# A nanobody against a bacterial NUDIX domain-containing protein

Target: MSETHTEARAATRDLVAAIDPLDDTEARHRAQVLDWIDSGAPLWRTAKPATPPMHLVSYAVVIDPAVEHALLVDHRLAGLWLPTGGHIEPGEHPTTTARRELAEELGIHPDPHHAFGDQPVLVTVTETVGDVTTHHDVSLWYAFTTPTDTEIRPDRGEFADTCWWPIEQITHGPGTRFDPHLPRFLAKLVGGAA

Starting nanobody, numbered sequentially: QVQLVESGGGLVQAGGSLRLSCAVSGRTDSIHAVGWFRQAPGKEREFVAGIFWDGGRTYVADSAKGRFTISRDNAKNSVYLQMDSLKPEDTALYYCAANVPQGYSRIDDESDYKYWGQGTQVTVSS

Co-folded model of the target and the binder:
């Protein structure tokens, strides 16, 4: 393992360790992730779809300055309204991933939300049980801010549409259209921003 | 728990048609998408077509585009794969599978599918 990878592991561990859990679910996910990092396991995906089977993802959730809307993409192949995000590359800091994905997928460079800055708002572990193997996405969820009139240049091949969703509709509406952790992220962000 | 049972496979001449059915039962309210995959002898399993459970948007692999159509009967909780203009290279064991909503899971990625049927054989003779 390179010195760069050792530094990136330590930085990621410190970010996760500094998370104040929202609920019992996040407390379990945080503990699971810290144990995983401390085991010496590889953290970064090196081959599609899921090699290694547990690996880091960064979500970049863009909100307006009033914390009333979230910018989401209608991802064609996922069939969900999702924040921008992607796999963290070997040795990459999770915030660097978040900014890179925002620029590549939406053509924007928003500022980190002041309440959290470069600290992730939420950590989640999502398990997929496949036919042959089980894999896990370890997601670090970041908050960014930009005005709702910011020009968006989405990748139309991957996304059918973009939309500034009222946060109220995400947290209190039918939840089958979103990542199941998005309402939890938004609740934590709103409580922390107050 | 979700159970998936395929039917409609068989032997057909090149240029012919078959319709596969996938009967979906159990906790169908947890399903996000149903996909059809196929595996020919000695090859890796590959995506054929998928349909999102709500809204009915479909995605068809390039190898099947224009020849295969996927559809759903909401009243019967059944998903169909209509296969037209069949070729010998379409010979395979065809599986239906279901996934649940989660993050960046993809309708065309078999590793994102939790529930699998046992498969139905399609054989296309020249």
């Amino acid at each position: 393992m390179s010195e760069t990878h050792t530094e990136a592991r330590a930085a990621t561990r410190d970010l996760v360790a500094a998370i104040d859990p929202l609920d019992d679910t996040e407390a379990r996910h945080r503990a699971q992730v810290l144990d995983w990092i401390d085991s010496g396991a590889p953290l970064w995906r090196t081959a599609k779809p899921a090699t290694p089977p547990m690996h880091l993802v960064s979500y970049a959730v863009v909100i307006d300055p009033a914390v009333e809307h979230a910018l989401l993409v209608d991802h064609r192949l996922a069939g969900l309204w999702l924040p921008t995000g992607g796999h963290i590359e070997p040795g990459e800091h999770p915030t660097t991933t978040a900014r890179r994905e925002l620029a590549e997928e939406l053509g924007i460079h928003p500022d980190p939300h002041h309440a959290f800055g470069d600290q992730p708002v939420l950590v989640t572990v999502t398990e997929t049980v496949g036919d042959v193997t089980t894999h896990h996405d370890v997601s670090l969820w970041y908050a960014f801010t930009t005005p709702t009139d910011t020009e968006i240049r989405p990748d139309r091949g991957e996304f059918a549409d973009t939309c500034w969703w009222p946060i109220e509709q995400i947290t209190h509406g039918p939840g089958t259209r979103f990542d199941p952790h998005l309402p939890r992220f938004l609740a934590k962000l709103v409580g922390g921003a107050a | 728990q979700v159970q998936l049972v395929e039917s409609g496979g068989g032997l057909v001449q090149a240029g012919g048609s078959l319709r596969l059915s996938c009967a979906v039962s159990g906790r169908t309210d947890s399903i996000h998408a149903v996909g059809w995959f196929r595996q020919a002898p000695g090859k890796e399993r590959e995506f054929v077509a998928g349909i999102f459970w709500d809204g009915g948007r479909t995605y068809v692999a390039d190898s099947a585009k224009g020849r295969f159509t996927i559809s759903r009967d909401n009243a019967k909780n059944s998903v169909y794969l209509q296969m037209d203009s069949l070729k010998p290279e379409d010979t395979a064991l065809y599986y239906c599978a279901a996934n649940v909503p989660q993050g960046y899971s993809r309708i065309d990625d078999e590793s994102d599918y939790k529930y699998w049927g046992q498969g139905t054989q399609v054989t296309v003779s020249s």

All structures and binding effects here are computed predictions, not experimental measurements.

## CDR2 and CDR3

Problem: Do the binder substitutions Asp54 to Glu and Asp112 to Ser compromise recognition of the target?

Solution: No, predicted recognition is about the same. Glu54 gains a hydrogen bond to target Thr176, but binder Gly103 loses one to target Asp179, perhaps offsetting it. Position 112 only grazes the target either way. Neither substitution is kept.

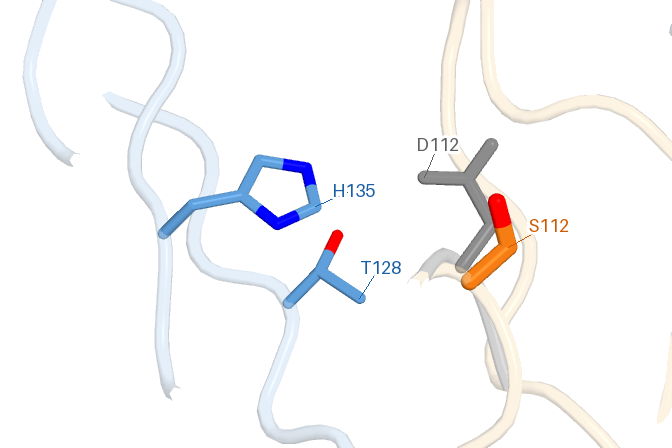
Asp112 to Ser near target Thr128 and His135, with the old side chain gray, the new orange and the target blue. Only one of the repeated predictions is pictured each time, with dashes for its possible hydrogen bonds; the text counts only contacts that most of the models share.

Problem: Could Phe52 to Gln with Tyr59 to Phe cost the binder some grip?

Solution: Yes, the predicted grip loosens greatly. In the starting design, Phe52 rests against target Ala78 and Gly79, and binder Tyr59 against target Leu77. The variant cannot be placed reliably, so the cause is uncertain.

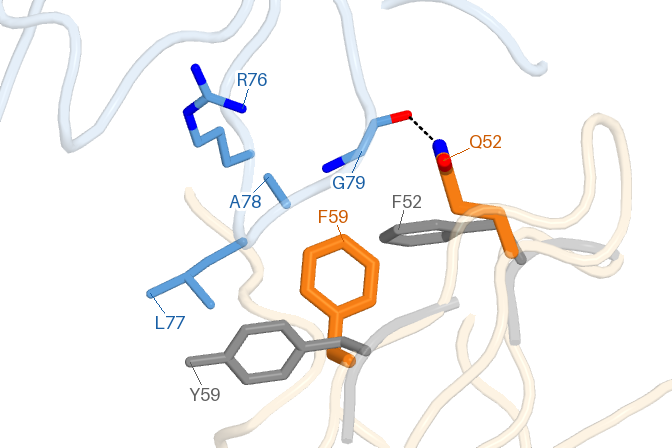
Phe52 to Gln and Tyr59 to Phe beside target Arg76 through Gly79.

Problem: Might Phe52 to Tyr with Gly103 to Ala make a weaker binder?

Solution: Yes, far weaker in the prediction, with no dependable pose. Both add bulk, one beside target Ala78 and the other where the backbone bonds to target Asp179, so crowding is possible.

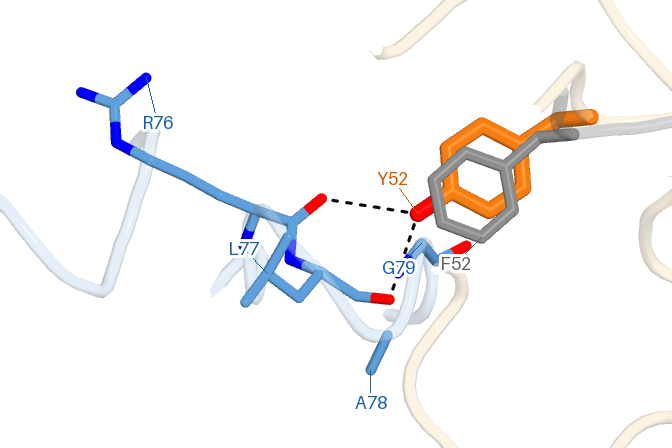
Phe52 to Tyr beside target Arg76 through Gly79.

Problem: Is the variant with Arg57 to Glu and Gly103 to Trp predicted to bind more strongly?

Solution: No, it appears to bind far more weakly, and its position is unresolved. Glu57 puts an acid where arginine formed a salt bridge with target Asp74, and tryptophan may not fit in glycine's place.

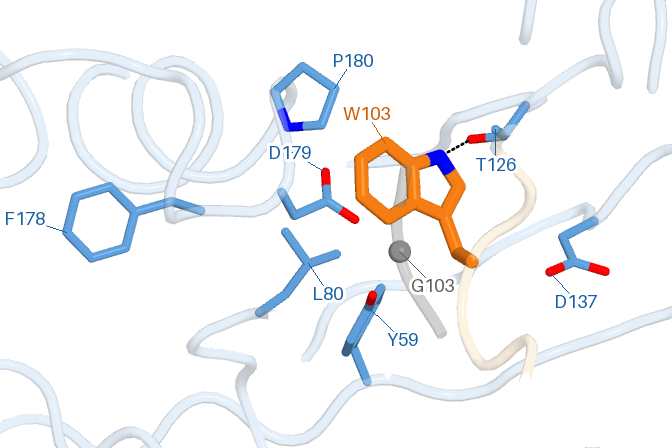
Gly103 to Trp among target Tyr59, Leu80 and Asp179.

## Around the middle of CDR3

Problem: State whether Asn99 to Lys with Tyr104 to Arg is favourable or unfavourable for binding.

Solution: Favourable, as modelled, and this becomes the current lead. Arg104 keeps tyrosine's hydrogen bonds to the backbone of target Pro83 and Gly85 and adds a salt bridge with target Glu105. Position 99 has no lasting contact before or after, which suggests, without proving, that arginine drives the gain.

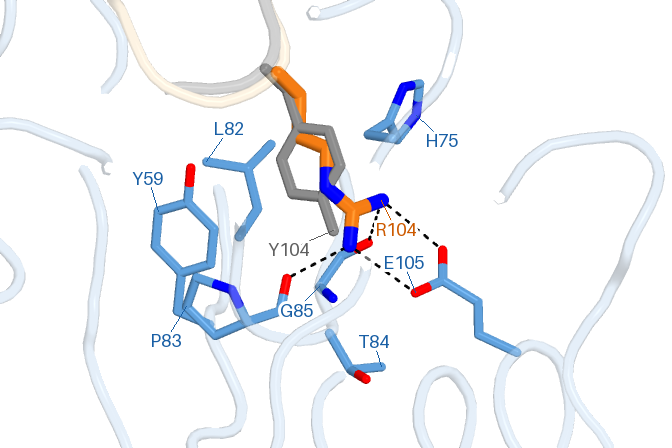
Tyr104 to Arg among target His75, Pro83, Gly85 and Glu105.

Problem: Do Asp54 to Glu and Gln102 to Arg compromise recognition?

Solution: No, computed recognition is essentially unaffected. Arg102 keeps a hydrogen bond to target Thr128, adds one to His135 and forms a salt bridge with Asp137. However, position 54 loses the current lead's bond to target Thr176, and binder Tyr59 its bond to target Arg76. Neither substitution is kept.

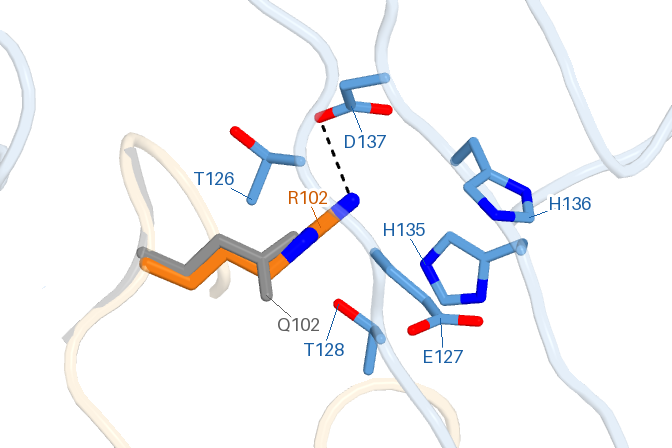
Gln102 to Arg near target Thr128, His135 and Asp137.

Problem: Could Asp54 to Glu with Pro101 to Asp cost some grip?

Solution: No, the predicted grip tightens, and both enter the current lead. Pro101 touched target Leu80, whereas Asp101 meets target Thr128 and hydrogen-bonds to the Val129 backbone. Binder Gln102 shifts toward target Leu80, Gly175 and Thr176. Since Glu54 only brushes Thr176, the gain may come from the loop resettling without proline.

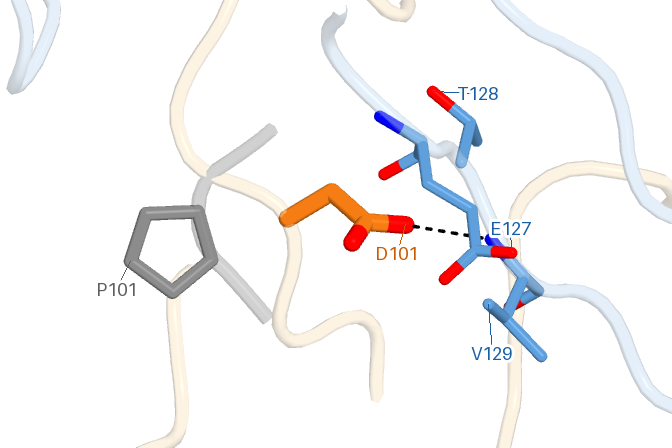
Pro101 to Asp near target Thr128 and Val129, with the old binder laid onto the new pose.

Problem: Would Phe52 to Gly with Arg104 to Glu make a weaker binder?

Solution: Yes, a far weaker one is expected, and no convincing pose emerges. Glycine removes the ring against target Ala78 and Gly79. In the current lead, Arg104 touches target Tyr59 and bonds to the Gly85 backbone, though its salt bridge is no longer seen. Glutamate cannot normally donate such a bond.

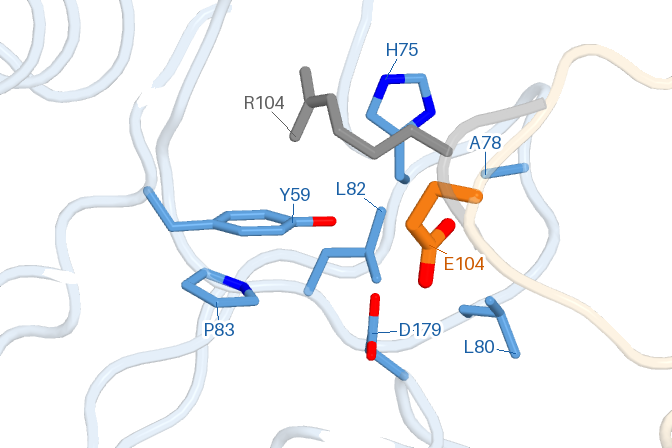
Arg104 to Glu near target Tyr59, His75 and Leu82, with the variant laid onto the earlier pose.

Problem: Is the variant with Gln102 to Tyr and Arg104 to Leu predicted to bind more strongly?

Solution: No, it appears much weaker. Tyr102 still touches target Leu80 and Pro180 but loses glutamine's bonds to the Gly175 and Phe178 backbone. Leu104 meets target Val57 and Tyr59 but cannot bond to Gly85. Nonpolar contact seems a poor replacement for these bonds.

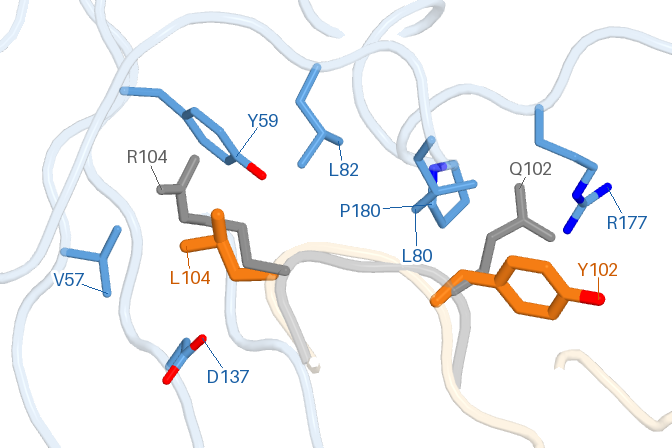
Gln102 to Tyr and Arg104 to Leu among target Val57, Tyr59, Leu80 and Pro180.

## Around the target's Asp74 to Leu80 stretch

Problem: State whether His32 to Met with Arg57 to Leu is favourable or unfavourable.

Solution: The prediction is strongly unfavourable, with no trustworthy pose. Methionine cannot reproduce the hydrogen bond from His32, in CDR1, to the backbone of target Ala78, nor can leucine form the salt bridge with Asp74. Either loss could be responsible.

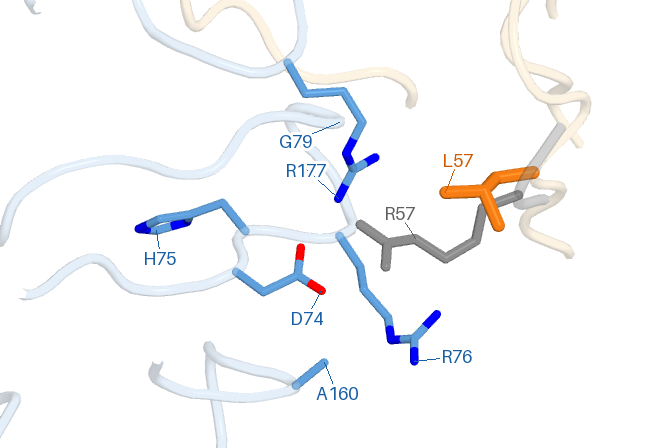
Arg57 to Leu near target Asp74 and Arg76.

Problem: Do Gln102 to Arg and Asp112 to Ser compromise recognition?

Solution: No, predicted recognition improves, and both join the current lead. Arg102 lies against target Leu80 and Thr176 without glutamine's hydrogen bonds, while position 112 eases away from target Thr128. Binder Ser111 and Lys114 gain backbone bonds with target Gly130 and Val129, respectively. Each substitution appeared earlier in a neutral pair, so the benefit may depend on their combination or the reshaped loop.

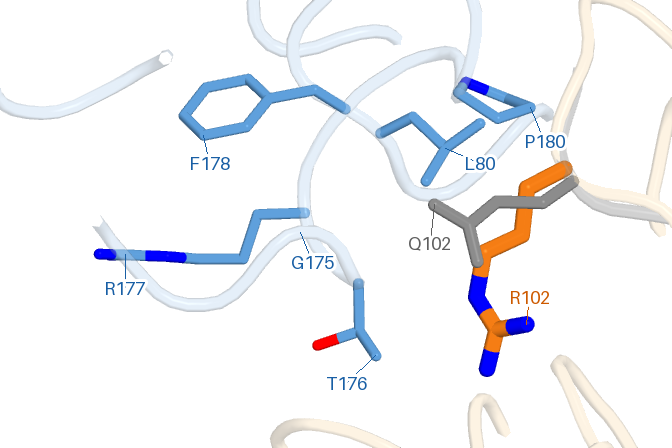
Gln102 to Arg near target Leu80 and Thr176.

Problem: Could Phe52 to Tyr with Arg106 to Met cost some grip?

Solution: Yes, the modelled grip loosens greatly. Tyr52 adds hydrogen bonds to the backbone of target Arg76, Leu77 and Gly79, and Met106 touches target His75 as well as Leu77. These contacts do not explain the loss.

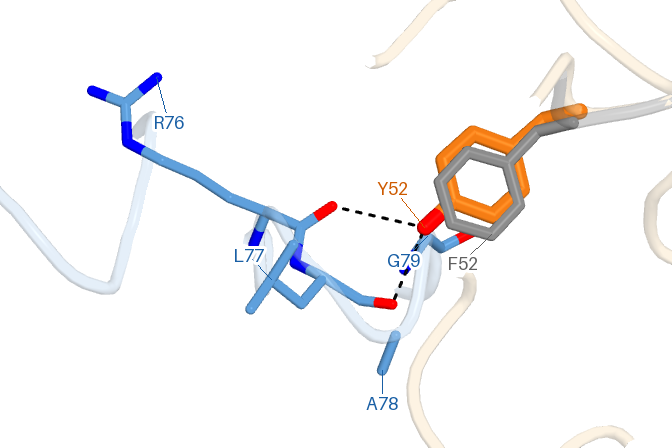
Phe52 to Tyr beside target Arg76 through Gly79.

Problem: Might Glu54 to Asp with Arg102 to Gly make a weaker binder?

Solution: Yes, a weaker binder is predicted. Either acid at 54 only skims target Thr176. Gly102 gives up most of arginine's contact with target Leu80 and Thr176, and binder Lys114 loses its bond to target Val129, making the shortened side chain at 102 the likelier cause.

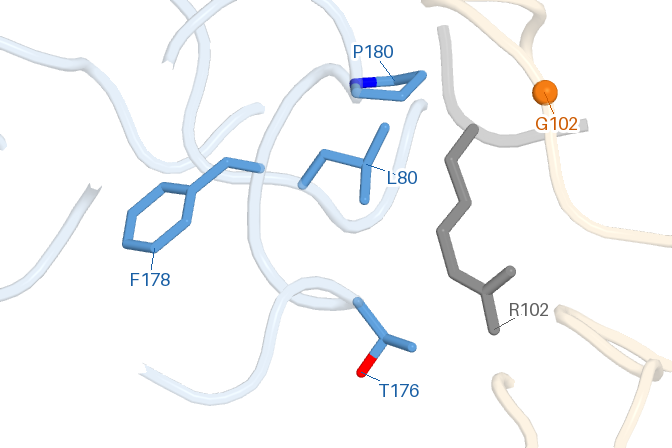
Arg102 to Gly near target Leu80 and Thr176.

Problem: Is the variant with Arg57 to Leu and Arg104 to Lys predicted to bind more strongly?

Solution: No, it appears far weaker. Lys104 preserves the charge, the contact with target Tyr59 and the bond to Gly85. Leu57 loses the salt bridge with target Asp74, the more visible damage, though lysine may contribute.

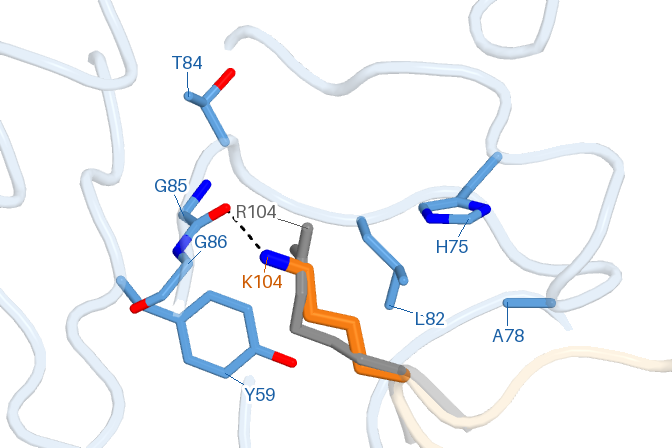
Arg104 to Lys among target Tyr59, Leu82 and Gly85.

Problem: State whether Arg57 to Phe with Tyr59 to Val is favourable or unfavourable.

Solution: Unfavourable, by prediction. Val59 still touches target Leu77, but Phe57 has no stable partner, again pointing to the missing salt bridge with Asp74.

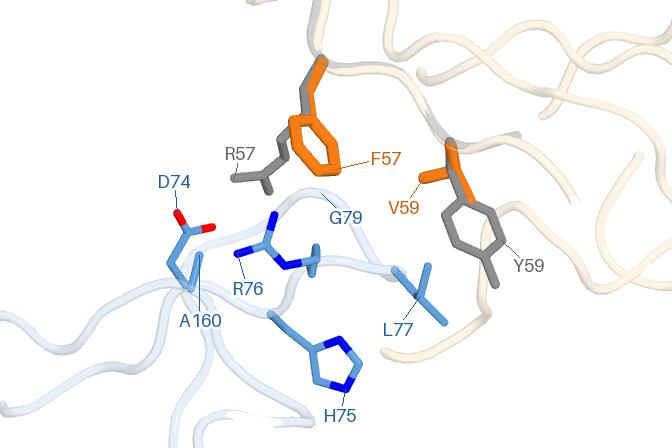
Arg57 to Phe and Tyr59 to Val near target Asp74 and Leu77.

## The whole interface

The best design comes from the eleventh trial and carries Glu54, Lys99, Asp101, Arg102, Arg104 and Ser112. It is predicted to bind far better than the start, with a confidently modelled interface.

Final sequence: QVQLVESGGGLVQAGGSLRLSCAVSGRTDSIHAVGWFRQAPGKEREFVAGIFWEGGRTYVADSAKGRFTISRDNAKNSVYLQMDSLKPEDTALYYCAAKVDRGRSRIDDESSYKYWGQGTQVTVSS

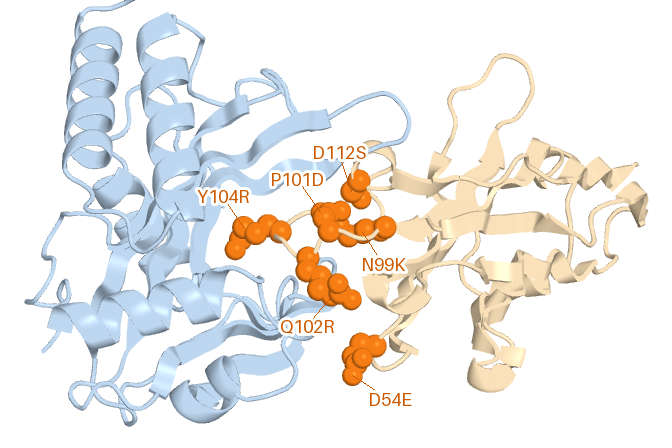
The final complex, target pale blue and binder pale orange, with changed side chains as orange spheres.

Every trial pairs two substitutions, so individual preferences are inferences. Along target Asp74 to Leu80, the predictions favour binder Arg57 for the salt bridge, His32 for a backbone hydrogen bond, and Phe52, Tyr59 and Arg106 for close contact around Leu77 and Ala78.

In CDR3, they favour arginine at 104, donating a hydrogen bond to target Gly85, a long polar side chain at 102 against target Leu80 and Thr176, and aspartate at 101 beside target Thr128. Binder Ser111, Tyr113 and Lys114 pair through their backbones with target Val129 to Asp131, and framework Arg45 and Trp116 also hold Asp131.

The predictions argue against replacing Phe52, enlarging Gly103, trimming 102 to glycine, or putting acidic or nonpolar side chains at 57 or 104.